Biochemist: A tyrosine sits beside a lysine on a loop of our target, a C40 family peptidase from Verrucomicrobiaceae. What does a minibinder need to fit against that surface?

The target sequence is MAIGGEISAQGQQFMSTSAASRVYRPTSMAYGYPQYLHYNGKYAAAPAGVPPAIYRAVTAANELQGKPYKWGGGHRQLHDRGYDCSGSVSYILFKAGLIRGPMTSSEFRRIGRPGPGRWLNLYVSGDHVFVSICGLRFDTSDYGSNRGDGPKWRPTARKFPGFEVRHLPGL

The starting binder is DEEEDEDEFEYTEEMKVRSLIIIDIQGMLDKLDEIEAEGDSPEVKIMKKILEYLLKKLKREEEADMQ

This is the structural model for those sequences.
Amino acid sequence: MAIGGEISAQGQQFMSTSAASRVYRPTSMAYGYPQYLHYNGKYAAAPAGVPPAIYRAVTAANELQGKPYKWGGGHRQLHDRGYDCSGSVSYILFKAGLIRGPMTSSEFRRIGRPGPGRWLNLYVSGDHVFVSICGLRFDTSDYGSNRGDGPKWRPTARKFPGFEVRHLPGL
Amino acid sequence: DEEEDEDEFEYTEEMKVRSLIIIDIQGMLDKLDEIEAEGDSPEVKIMKKILEYLLKKLKREEEADMQ
């Protein structure tokens, strides 16, 4: 009775909204030369054959390793003493030549196209954003953390219920 | 699945080897910073200066390749 009537298109919309990949799991967590990012425990190197923007994004992400979390960090100045989630992603994408200035998590929800790309994916909610680059997560926090410990490569899994996955054209 | 990226390929195996060396040097410098925080060492300071010089040189070459 309740099954047939109330699980209409609205029920599917709720499932679709929460149906984004539940858990991000890195595809390469140790040294390697496959098509994925080479990660040494703190820094990473892109595999050969990536577009220049992906190389620049990886280089920019390395520059943020060790920076603390800072509310509003990266939004008023590019080179900041700390970064928040959207400020750190803005840094990476700006240095890669992919955006013109800092963006908020809300603005990232409309970036590019929906769905995964080939090298760089954005995972966006109303109040958080992180990326994966060549199979490795770059993020300011882990699931369940209030603020996180700042932007860095993270070889661990992360839940992201309610996030949208987006990519930039060609990437 | 490679259609849009074929014309923009610039990152070679040679550049990847340099990137791997760069990140190894960065890791060594971070480790030397940890050692230095526990006490002064002339040997650590010399090693850091050499590694910082090499890192700066390699990063300049990296930036030139991406111009």

Structural biologist: None of these binders has been made or assayed, so every structure and every effect on binding is a prediction. In the starting model, the binder's second helix lies along the target loop from H38 to A48, which includes that tyrosine, Y43. A binder loop and the third helix meet the target around Y55.

Biochemist: Call the best design at any point the parent sequence. What happens with I23V?

Structural biologist: Binder I23, in the second helix, rests against target N40, Y43 and A44, and its backbone hydrogen-bonds to N40. The change is predicted to diminish binding sharply. The mutant has no reliable placement on the target, so I can only suggest that this interface is too marginal to spare a methylene group.

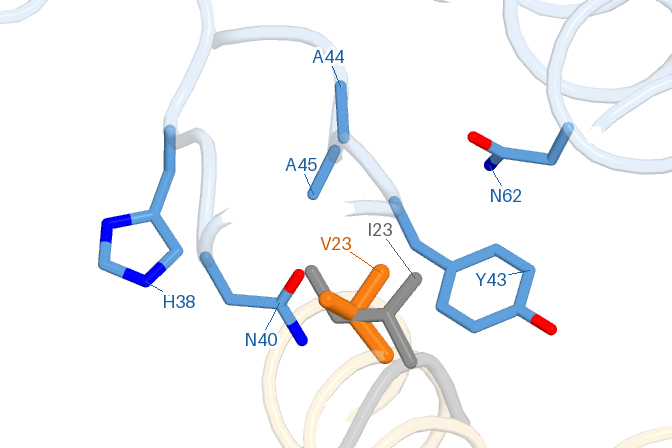
The I23V change, with the old side chain in gray, the new one in orange, and target residues including N40, Y43 and A44 in blue. Only one of the repeated predictions is pictured each time, with dashes for its possible hydrogen bonds; the text follows the consensus of the predictions, so the two can differ.

Biochemist: And D30I, farther along that helix?

Structural biologist: Binder D30 lies against target K42 and Y43, forming a salt bridge with the lysine and a hydrogen bond with the tyrosine. Isoleucine is predicted to diminish binding greatly. No dependable complex emerges, plausibly because a hydrocarbon side chain can supply neither polar interaction.

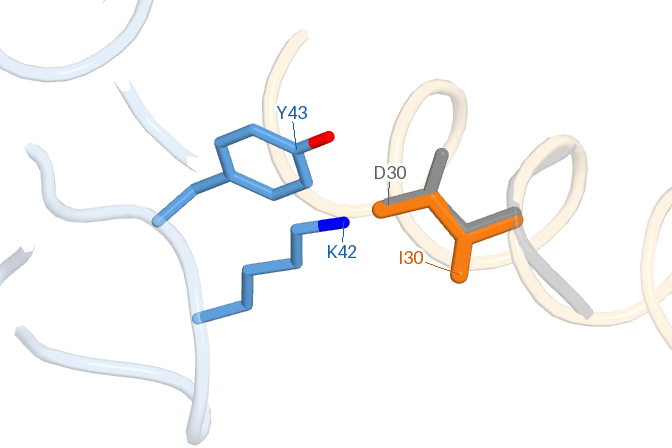
D30I, laid onto the parent's pose, beside target K42 and Y43.

Biochemist: What about L20V, still on the starting sequence?

Structural biologist: Binder L20, also in the second helix, touches target H38 and A45. Valine brings a large predicted boost in binding, and this mutant becomes the parent sequence. V20 keeps only H38, while binder D24 gains a hydrogen bond to target N40. Binder D30 and M66 lose their packing against target K42 and R56, respectively. Perhaps removing leucine lets the helix settle better against the loop.

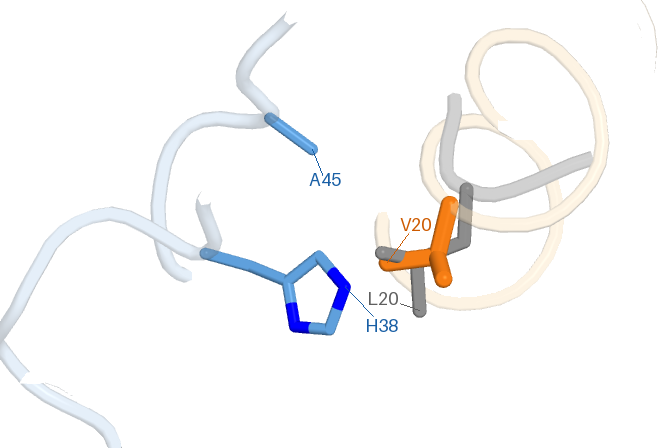
L20V alongside target H38 and A45.

Biochemist: How does the charge reversal E62K fare?

Structural biologist: Binder E62, in the third helix, hydrogen-bonds to target Y55. Lysine is predicted to diminish binding, so glutamate stays. K62 keeps a hydrogen bond to Y55 and adds packing, so the contacts don't explain the loss. Repulsion from nearby target R56 is one possibility.

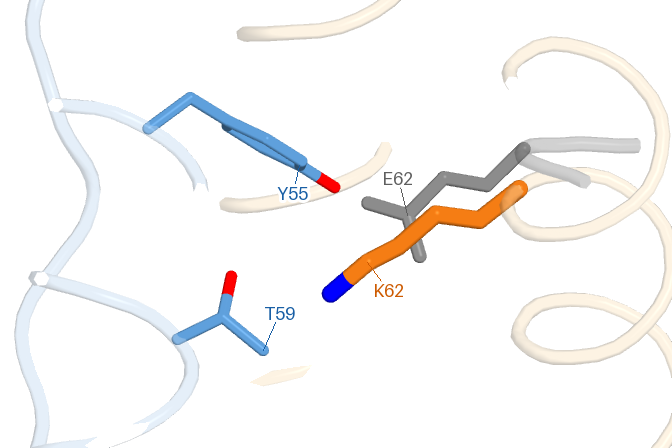
E62K with target Y55 and T59.

Biochemist: Suppose E6A, K16A and Q26M come together.

Structural biologist: Binder E6, in the first helix, has no lasting target contact. In the second, K16 touches target P47 and A48, and Q26 touches target Y43. The combination is predicted to boost binding, and all three changes enter the parent sequence. A6 still has no steady partner, A16 keeps only A48, and M26 stays against Y43. Methionine may suit the aromatic ring better than a polar amide does, but no single change can be credited.

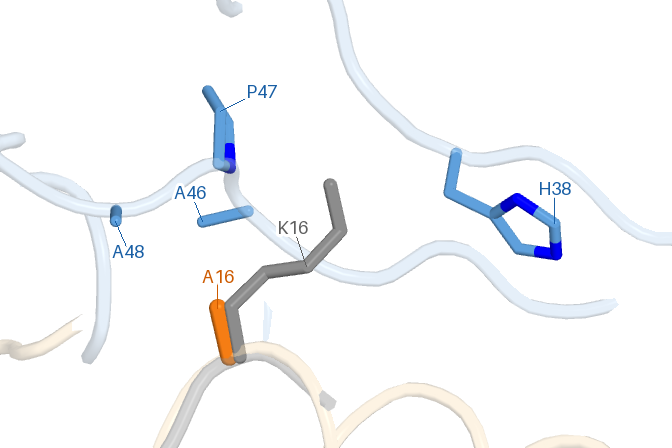
K16A near target H38, A46, P47 and A48.

Biochemist: What does I23V do in this background?

Structural biologist: Here binder I23 touches target N40, Y43, A44 and A45. Predicted binding is essentially unchanged, and the parent sequence keeps isoleucine. V23 loses the packing against N40 but retains the backbone hydrogen bond, and binder D24 gains a hydrogen bond to target H38. A better supported interface apparently tolerates a change that the starting one cannot.

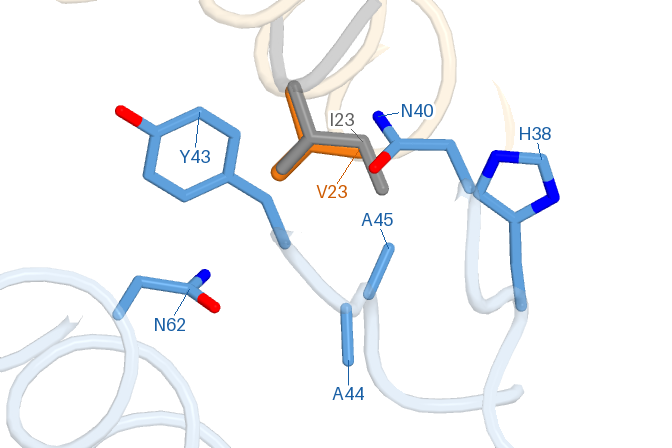
I23V among target H38, N40, Y43, A44 and A45.

Biochemist: And I23V combined with F9V and M66F?

Structural biologist: Binder F9, in the loop before the second helix, touches target P52, Y55 and R56. M66, in the third helix, meets Y55, and I23 sits as before. Again the prediction is about level, and nothing is carried forward. V9 only grazes P52, F66 keeps Y55, and V23 and D24 behave as in the previous mutant. Either the F9 ring is dispensable or the other changes compensate.

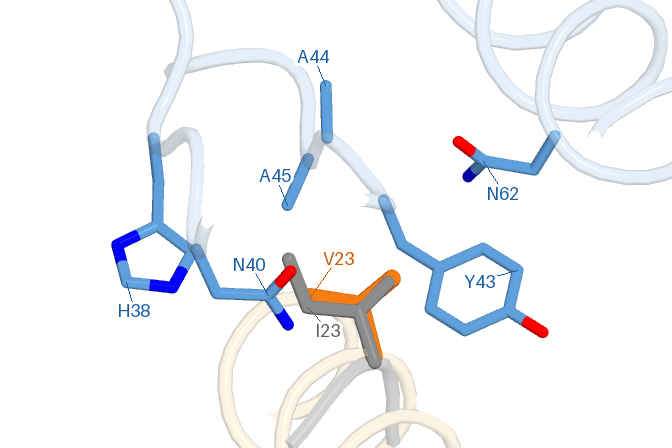
I23V in the triple mutant, with target N40, Y43, A44 and A45.

Biochemist: What comes of F9A, D24P and D30L?

Structural biologist: Binder F9 has those same partners, D24 hydrogen-bonds to target N40, and D30 holds target K42 and Y43. Together the changes are predicted to diminish binding severely, and the mutant cannot be placed with confidence. Proline may distort the helix, and leucine cannot form a salt bridge, but their shares of the damage are unknown.

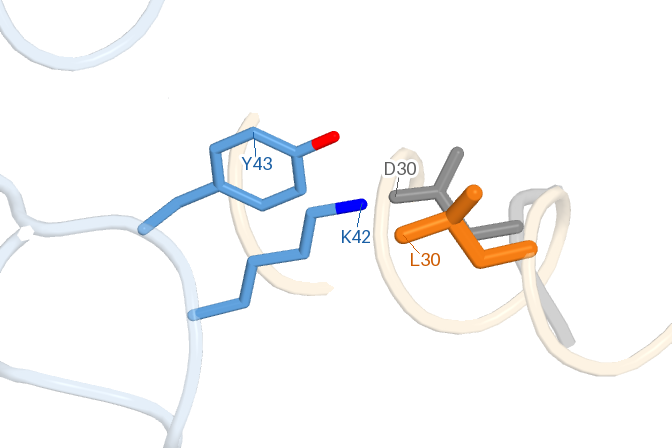
D30L, superimposed on the parent's pose, with target K42 and Y43.

Biochemist: How about a larger ring, Y11W?

Structural biologist: Y11, in the binder loop, nestles among target A46, P47, A48, V50 and Y55. It hydrogen-bonds to the A46 backbone, and its own backbone pairs with target G49. Tryptophan is predicted to diminish binding, so tyrosine stays. W11 keeps those hydrogen bonds and adds one to the P47 backbone, but loses packing against A46 and P47. Binder F9 also loses Y55, although binder A16 and M66 gain contacts. The larger ring probably fits this niche less neatly.

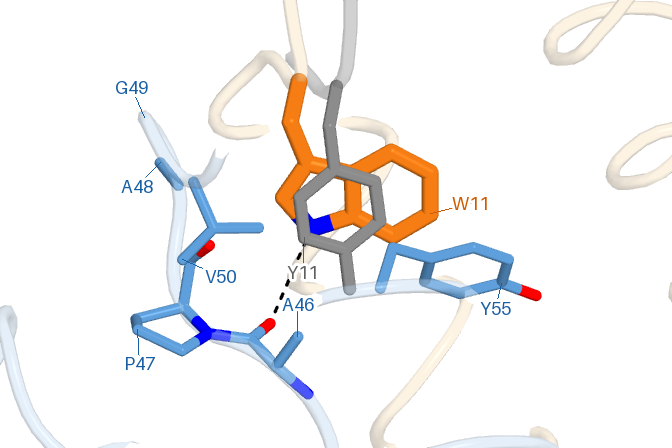
Y11W with target A46, P47, A48, G49, V50 and Y55.

Biochemist: Take Y11M, T12L and I23L together.

Structural biologist: Binder Y11 fills that niche, its neighbor T12 brushes target A48, and I23 lies against target N40 and Y43 through A45. Predicted binding is greatly diminished, with no trustworthy bound arrangement. Losing the tyrosine ring while reshaping position 23 may weaken separate anchors at once, though the effects cannot be untangled.

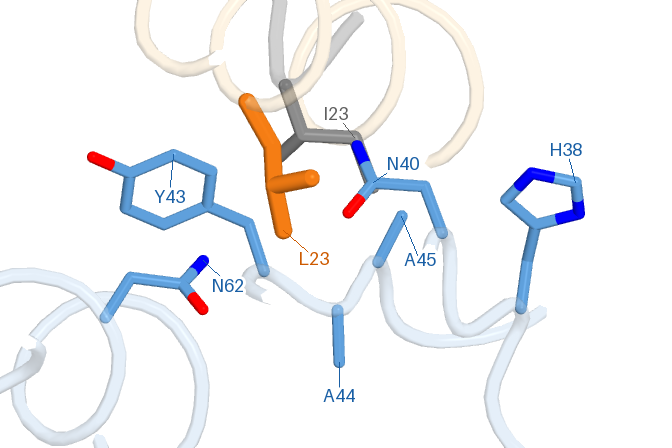
I23L, overlaid on the parent's pose, near target N40, Y43, A44 and A45.

Biochemist: What of G27Y with E62Q?

Structural biologist: Binder G27, in the second helix, scarcely reaches target Y43, while E62 touches and hydrogen-bonds to target Y55. This pair is predicted to boost binding, and both changes join the parent sequence. Y27 spreads across target N40, G41, K42 and Y43, whereas Q62 only skims Y55. Filling the space beside glycine is an appealing explanation, but removing the charge at 62 could also matter.

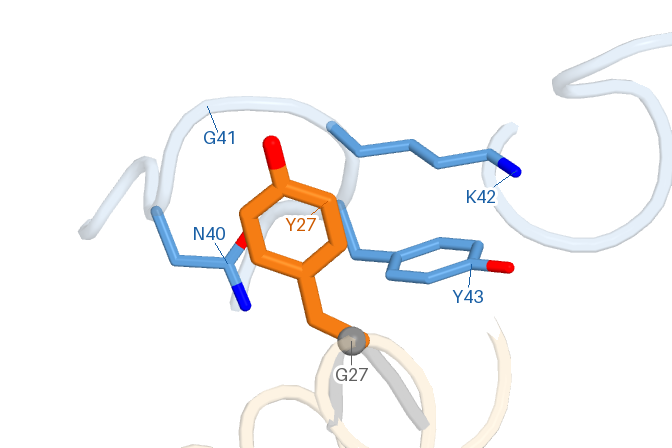
G27Y beside target N40, G41, K42 and Y43.

Biochemist: From there, what do F9L and Q62R do?

Structural biologist: Binder F9 now touches target P52 and Y55, and Q62 has that faint contact with Y55. The mutant is predicted to diminish binding and is set aside. L9 hardly reaches P52, R62 lies against Y55, and binder M66 gains target R56. Together with E62K, this suggests that positive charge is unwelcome at 62, although F9L may contribute.

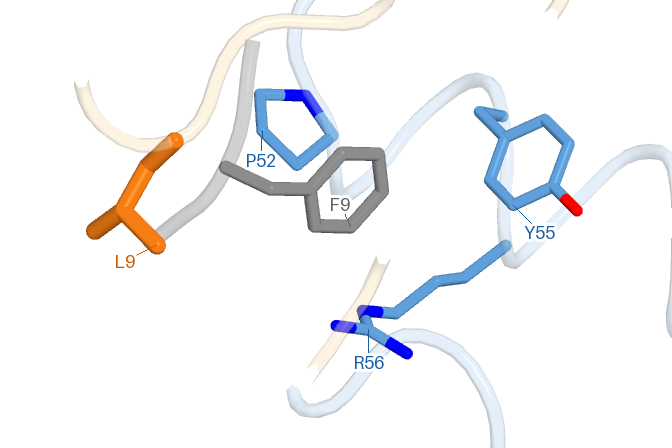
F9L near target P52, Y55 and R56.

Biochemist: And V20I alone?

Structural biologist: Binder V20 touches target H38. Isoleucine leaves predicted binding about where it is, so valine remains. I20 also touches H38, and its extra carbon seems to find nothing useful to do.

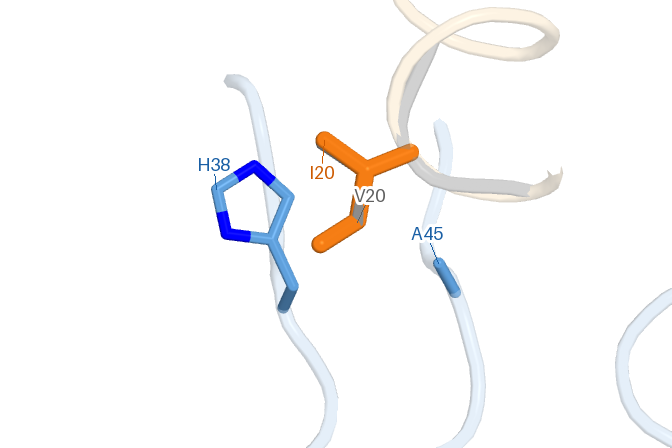
V20I with target H38 and A45.

Biochemist: What if D24P accompanies V20I?

Structural biologist: Besides the H38 contact, that involves binder D24's hydrogen bond to target N40. The pair is predicted to diminish binding steeply. I20 keeps H38, but P24 only brushes N40. Binder Y11 loses its backbone bond to target G49, and binder E8 loses target P52, despite new contacts from binder M15 and M66. Since V20I alone is neutral, proline is the likely cause: it removes a polar side chain and lacks the amide hydrogen that a helix needs.

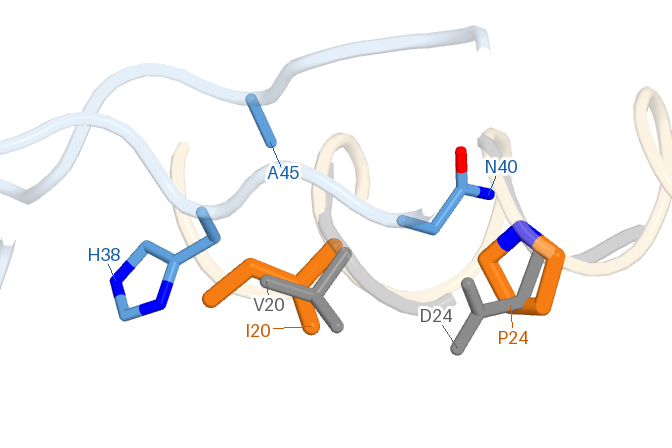
V20I and D24P with target H38, N40 and A45.

Biochemist: In the binder loop, how do E8N and F9V fare?

Structural biologist: Both original residues touch target P52, and F9 also meets target Y55. No appreciable shift in binding is predicted, so the parent sequence stands. N8 has no steady partner and V9 just grazes P52. However, binder D7 gains a salt bridge to target R56, while binder M66 gains P52 and a backbone hydrogen bond to R56. These may offset the losses.

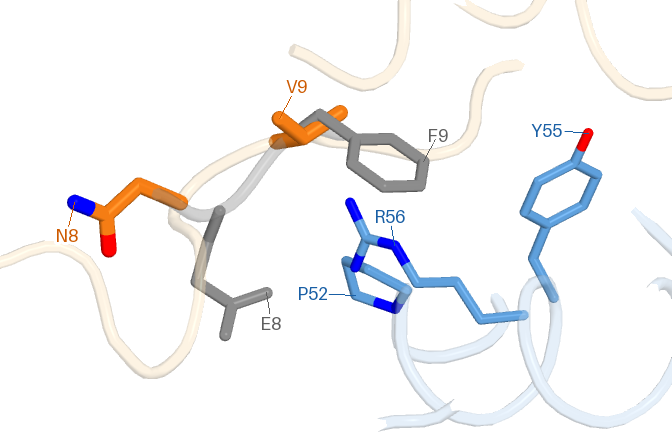
E8N and F9V near target P52, Y55 and R56.

Biochemist: What about Y27I with M66I?

Structural biologist: Binder Y27 covers target N40 through Y43, and M66 touches target Y55. Predicted binding holds steady, and neither change is kept. I27 retains N40, K42 and Y43 but misses G41, I66 keeps Y55, and binder E8 loses target P52. Position 27 may therefore need bulk more than an aromatic ring.

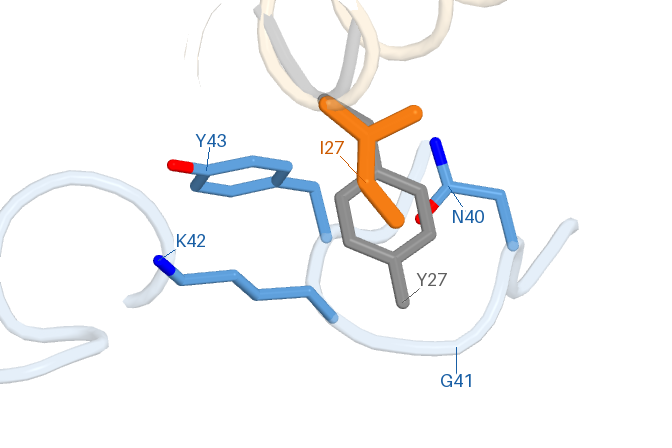
Y27I alongside target N40, G41, K42 and Y43.

Biochemist: And E13P, A16Y and V20K?

Structural biologist: Early in the binder's second helix, E13 and A16 touch target A48, and V20 meets target H38. This mutant is predicted to bind about as well as the parent sequence, which stays. P13 and K20 keep those partners, while Y16 reaches target H38 and A45 through A48. Its broader contact may add little or be offset by the other changes. Proline is generally easier to accommodate at the start of a helix than in the middle.

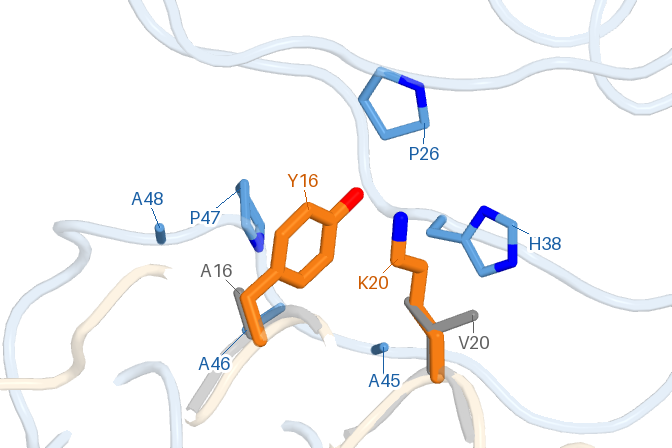
A16Y and V20K with target H38 and A45 through A48.

Biochemist: Which design comes out best overall?

Structural biologist: The one carrying E6A, K16A, L20V, Q26M, G27Y and E62Q, which together are predicted to boost binding greatly over the start.

Its sequence is DEEEDADEFEYTEEMAVRSVIIIDIMYMLDKLDEIEAEGDSPEVKIMKKILEYLLKKLKREQEADMQ

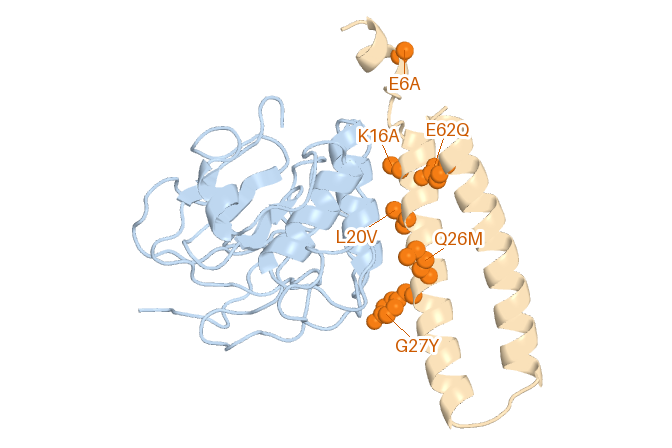
The whole final complex, with the target in pale blue, the binder in pale orange, and side chains that differ from the start as orange spheres.

Biochemist: So what does this target want from a binder?

Structural biologist: The predictions favor tyrosine at binder position 11, seated between target A46 through V50 and Y55, and an unbroken helix along target H38 to A45. On that helix they favor valine or isoleucine over leucine at 20, and isoleucine at 23, where valine passes only in an improved background. Aspartate at 24 serves target N40, and aspartate at 30 serves target K42 and Y43. Methionine at 26 and a bulky residue at 27 appear to suit Y43, though neither is examined alone.

Binder positions 8, 9, 13, 16 and 66 look more forgiving. The predictions argue against proline at 24, a hydrophobic replacement at 30, tryptophan at 11 and probably positive charge at 62, and they do not reward added contacts for their own sake.